User: The target is bis(5'-nucleosyl)-tetraphosphatase [asymmetrical] from Youngiibacter.

Target sequence: MKERSFGAVVVDEKGRFLLVKHRYGGHWDFPKGHMEGDESPLEAALREVLEETGLTLELFGEHVLKSEYSPKAGVEKTVDFYIGRGIGTVEIQEAEIEEYGYFSFEEALGKITYEESKTVLRKAYMLIEERKKRRSES

Starting nanobody, numbered sequentially along the chain: EVQLVESGGGLVQAGGSLRLSCVASGITGRIKYVAWYRQPPGNERDWVATIIGSKTRYADSVKGRFTVSRDNAKNTLYLQMNSLEPEDTATYYCWDFARGIWGQGTLVTVSS

All structures and binding effects here come from computation, not experiment. What does Y33R+K55R do?

Model: This mutant is a much poorer predicted binder. In the parent, binder Tyr33 hydrogen-bonds to target Glu39 and rests against Glu43 and Leu46, while binder Lys55 lies against target Glu51. The mutant cannot be placed reliably, and neither replacement can be blamed alone.

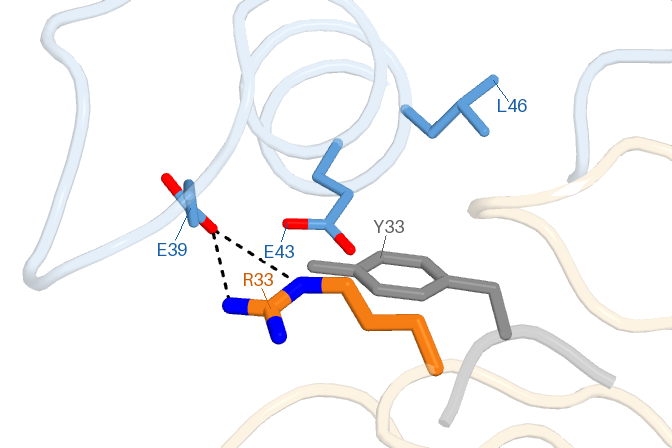
Y33R beside target Glu39, Glu43 and Leu46, with the old side chain gray, the new one orange and target residues blue. Throughout, dashed lines are the polar contacts of just the one model drawn; a bond that most other predictions lack is treated as absent in the text.

User: What about K55S?

Model: It gives a poorer predicted binder. Binder Ser55 only grazes target Leu50 and Glu51, and binder Trp95 loses its contact with target Glu58. Serine may be too short to reproduce lysine's packing against Glu51.

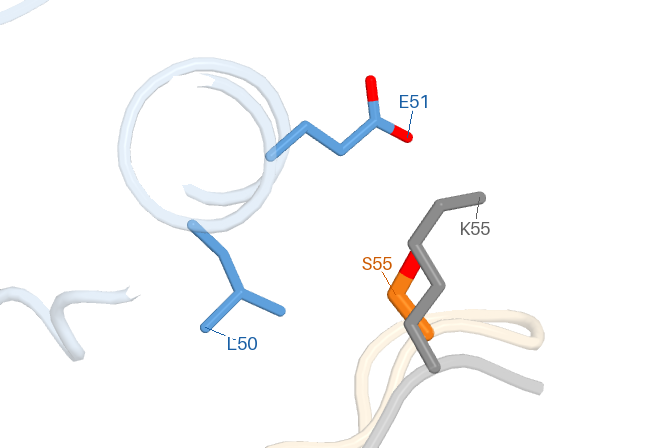
K55S with target Leu50 and Glu51.

User: And Y33R+A98V?

Model: The pair makes a far poorer predicted binder. It removes the Tyr33 ring and enlarges binder Ala98, which only brushes target Leu42 and Leu46. No dependable pose emerges to show which change matters.

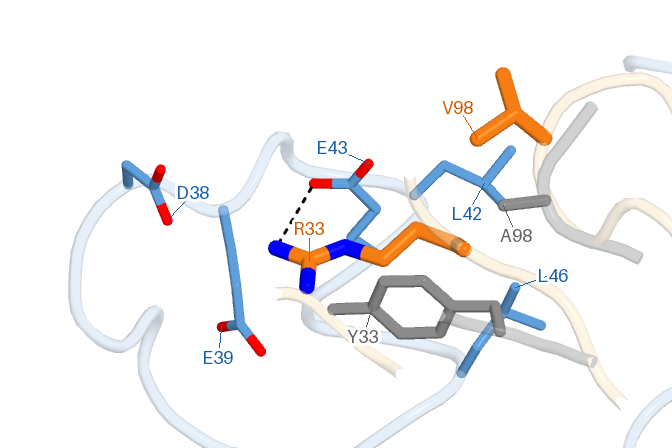
Y33R+A98V near target Asp38, Glu39, Leu42, Glu43 and Leu46.

User: How does R57P fare?

Model: It is a poorer predicted binder. Binder Arg57 lies along target Leu50 and Gly54 and forms a salt bridge with Glu91. Proline has neither that reach nor that charge and constrains the backbone, any of which could matter, though the mutant's placement is uncertain.

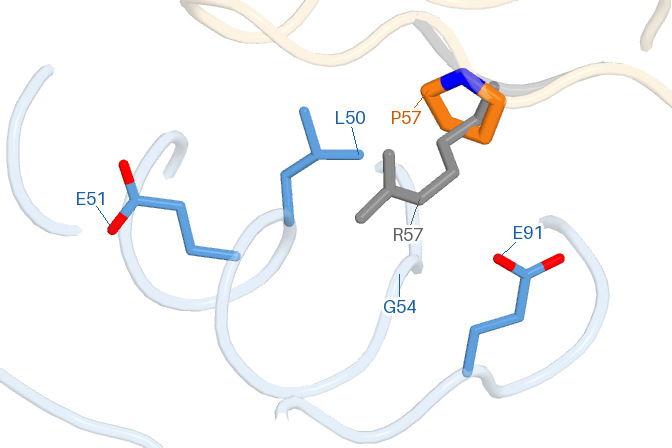
R57P laid onto the parent's pose, with target Leu50, Glu51, Gly54 and Glu91.

User: What happens with Y33P?

Model: The result is a poorer predicted binder. Binder Pro33 makes no lasting target contact, so the tyrosine's hydrogen bond and packing are gone, and binder Trp47 loses touch with target Gly88. A new salt bridge from binder Lys32 to target Glu43 apparently does not make up for this.

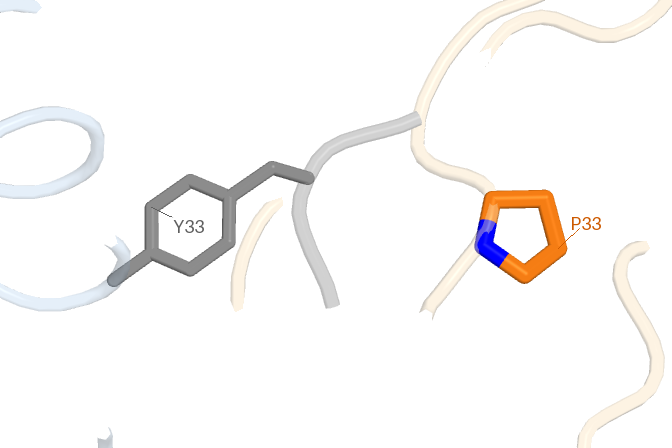
Y33P, with the parent laid onto the mutant's pose and no target residue near enough to draw.

User: And Y33R+R57A?

Model: This is a much poorer predicted binder, with no trustworthy pose. It replaces the binder's partners for both target Glu39 and Glu91, so it plausibly disturbs two anchors at once.

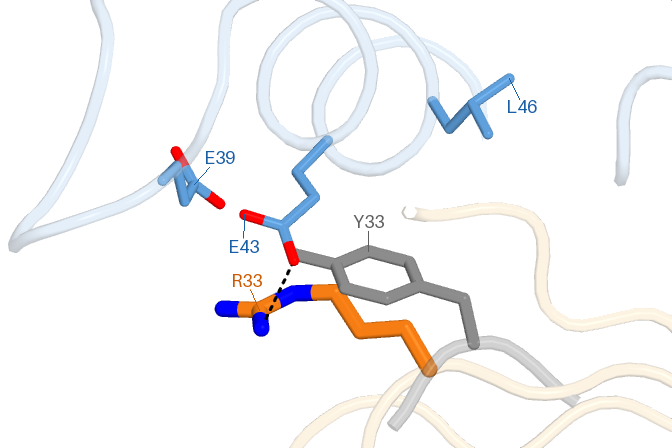
Y33R with target Glu39, Glu43 and Leu46.

User: What does G53R do?

Model: It makes a much better predicted binder and becomes the parent. Binder Gly53, in CDR2, has no persistent target contact, whereas Arg53 forms salt bridges with target Glu36 and Glu39. Pairing a long, positive side chain with these acidic loop residues seems to outweigh both the nearby positive charge of target Arg47 and the loss of binder Trp95's contact with target Glu58.

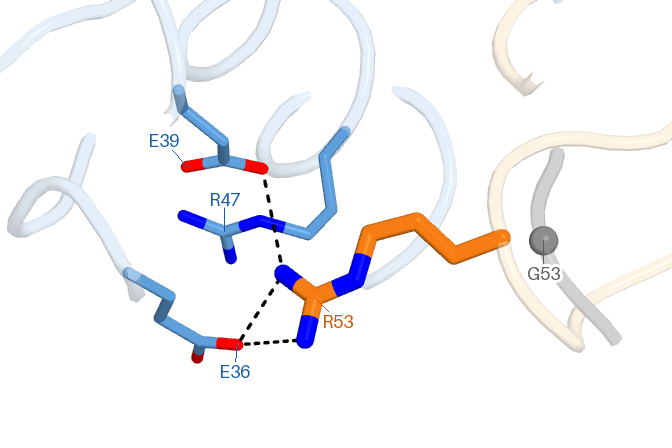
G53R with target Glu36, Glu39 and Arg47.

User: On that parent, what about R30N+K55S?

Model: The mutant is a better predicted binder, and both replacements join G53R in the parent. The contacts do not explain the gain: binder position 30 has no stable target partner before or after, and position 55 just skims target Leu50 either way. Binder Lys55 no longer packs against target Glu51 once Arg53 is present, so serine may cost less than before, but neither replacement can be credited alone.

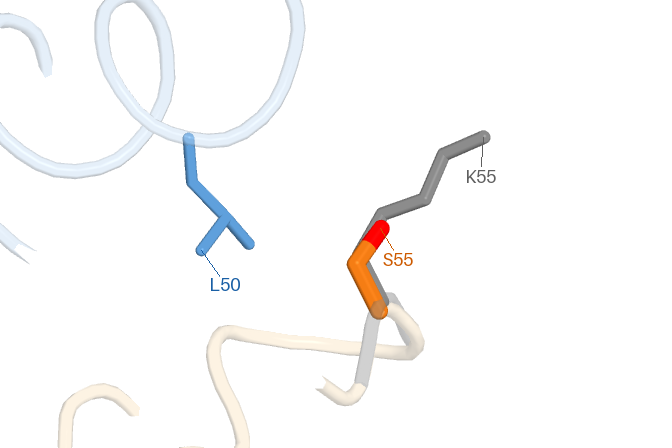
K55S beside target Leu50.

User: How about R57Y+F97M?

Model: That gives a far poorer predicted binder, whose position on the target is unresolved. Tyrosine cannot form binder Arg57's salt bridge to target Glu91, and methionine lacks the flat ring that binder Phe97 sets against target Leu46 and Thr56. Either loss could contribute.

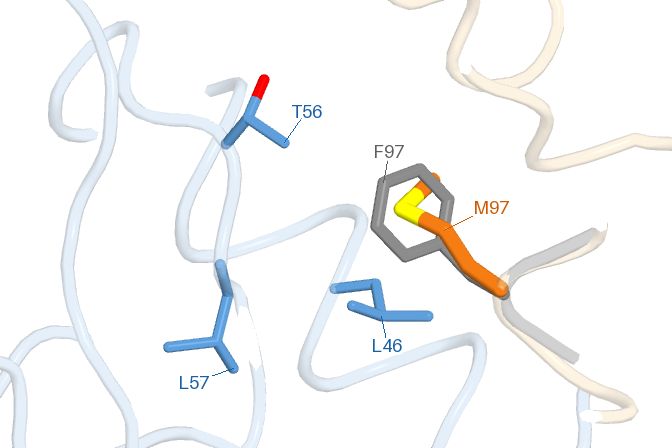
F97M laid onto the parent's pose, with target Leu46, Thr56 and Leu57.

User: And Y33K+R53N?

Model: It is a much poorer predicted binder and has no reliable pose. In the parent, binder Tyr33 and Arg53 both engage target Glu39, and Arg53 also pairs with target Glu36 and leans on Arg47. Neutral asparagine cannot make those salt bridges, and a positive charge at binder position 33 appears to be no substitute.

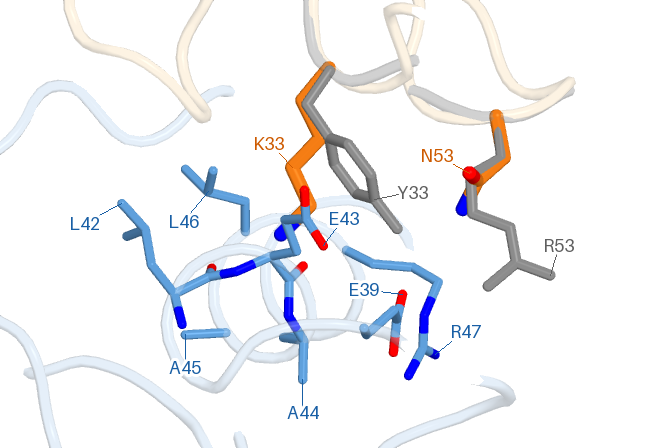
Y33K+R53N overlaid on the parent's pose, with target Glu39 and Leu42 through Arg47.

User: What does T50Y do?

Model: This replacement alone makes a far poorer predicted binder. Binder Thr50 hydrogen-bonds to target Thr56 and sits against it. Tyrosine is probably too bulky for such a close pairing, though there is no firm pose to confirm a clash.

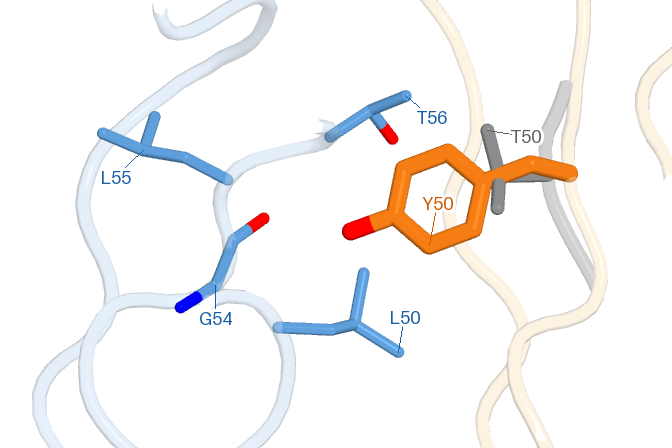
T50Y laid onto the parent's pose, with target Leu50, Gly54, Leu55 and Thr56.

User: What about Y33R+I52T?

Model: The mutant is a much poorer predicted binder and cannot be positioned with confidence. Binder Ile52 nestles against Leu46, Arg47 and Leu50 on the target helix. Smaller, more polar threonine would likely cover that patch less well, but its effect cannot be separated from the loss of binder Tyr33.

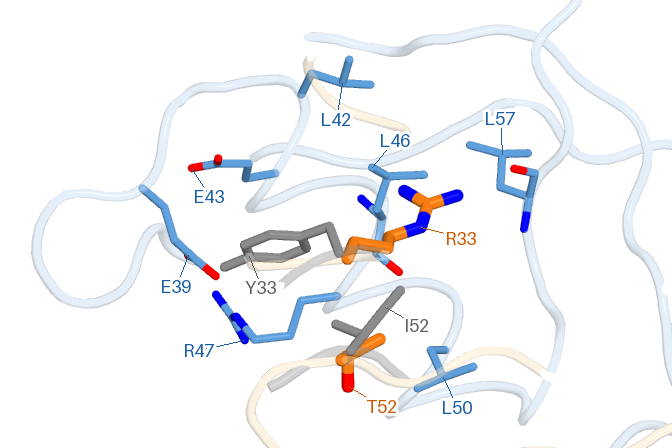
Y33R+I52T overlaid on the parent's pose, with target residues including Glu39, Glu43, Leu46, Arg47 and Leu50.

User: And R53I+A98G?

Model: Together they give a far poorer predicted binder. Isoleucine cannot keep the salt bridges to target Glu36 and Glu39, and glycine removes the methyl group of binder Ala98, which rests on target Glu43 in this parent. Both losses may count, but the mutant's contacts are too uncertain to tell.

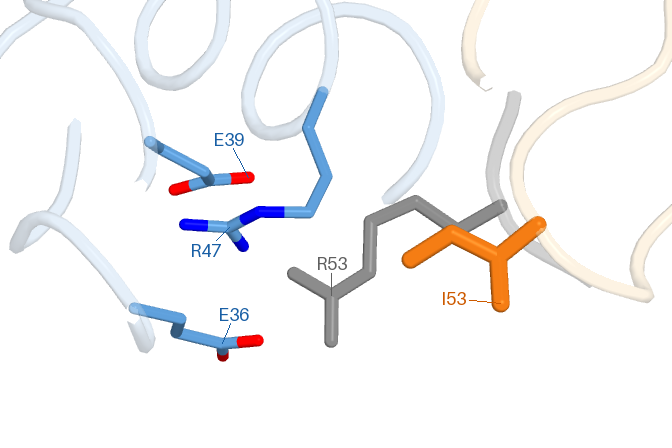
R53I with target Glu36, Glu39 and Arg47.

User: How does I52N+S55H fare?

Model: It is a much poorer predicted binder. Binder Asn52 still touches target Leu50 but loses Leu46 and Arg47, while binder His55 settles against target Leu50 and Glu51. Binder Tyr33 trades its Glu39 hydrogen bond and Glu43 contact for target Leu46 and Leu50, and binder Lys32 gains a salt bridge to target Asp38. The new contacts seem not to repay the disrupted fit along the helix.

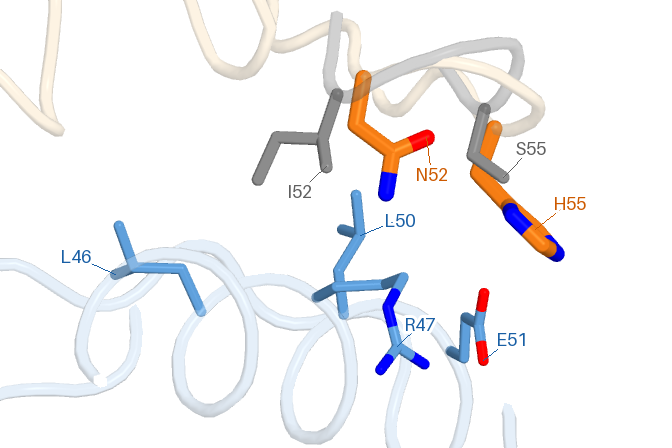
I52N+S55H with target Leu46, Arg47, Leu50 and Glu51.

User: What happens with R57Q?

Model: It yields a far poorer predicted binder. Binder Gln57 keeps the packing against target Leu50 and Gly54, but the salt bridge to Glu91 becomes a hydrogen bond. Binder Asp60 also gains a hydrogen bond to target Thr89. Since the packing survives, the drop suggests that arginine's charge matters here.

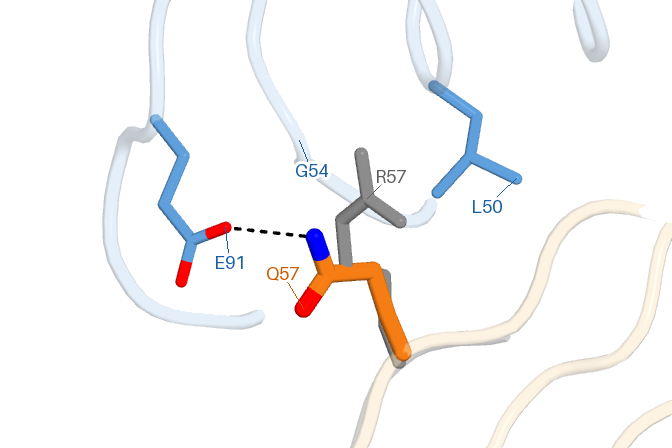
R57Q with target Leu50, Gly54 and Glu91.

User: Which design is best overall, and what does this target want from a binder?

Model: The best is R30N+G53R+K55S, a much better predicted binder than the starting nanobody, with a confidently modelled interface.

Its sequence: EVQLVESGGGLVQAGGSLRLSCVASGITGNIKYVAWYRQPPGNERDWVATIIRSSTRYADSVKGRFTVSRDNAKNTLYLQMNSLEPEDTATYYCWDFARGIWGQGTLVTVSS

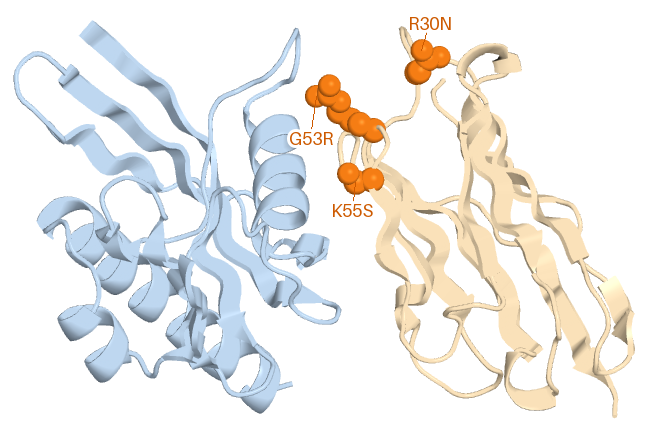
The whole final complex, with the target pale blue, the binder pale orange and the side chains of R30N+G53R+K55S as orange spheres.

The predictions favor well-placed positive charges flanking a hydrophobic patch. Binder Arg53, the clearest gain, pairs with target Glu36 and Glu39, and binder Arg57 pairs with target Glu91. Between them, nonpolar Ile52 and Phe97 of the binder together cover target Leu46 and Leu50, although neither is replaced on its own.

They also favor an aromatic hydrogen-bond donor, tyrosine, at binder position 33 facing target Glu39, and a small polar threonine at position 50 facing target Thr56. Binder Tyr37, Trp47 and Ala98 add contacts with target Glu58, Ile87 and Glu43 respectively. Binder Asn30 and Ser55 help as a pair, for no evident structural reason.

The predictions argue against proline at binder position 33 or 57, a bulky ring at 50, and removing the charge at 53 or 57. Every mutant with a polar residue at 52, or with arginine or lysine at 33, is also a much poorer predicted binder, though each carries a second replacement. Even on this acidic surface, added positive charge seems to help only where it reaches a partner without displacing a useful side chain.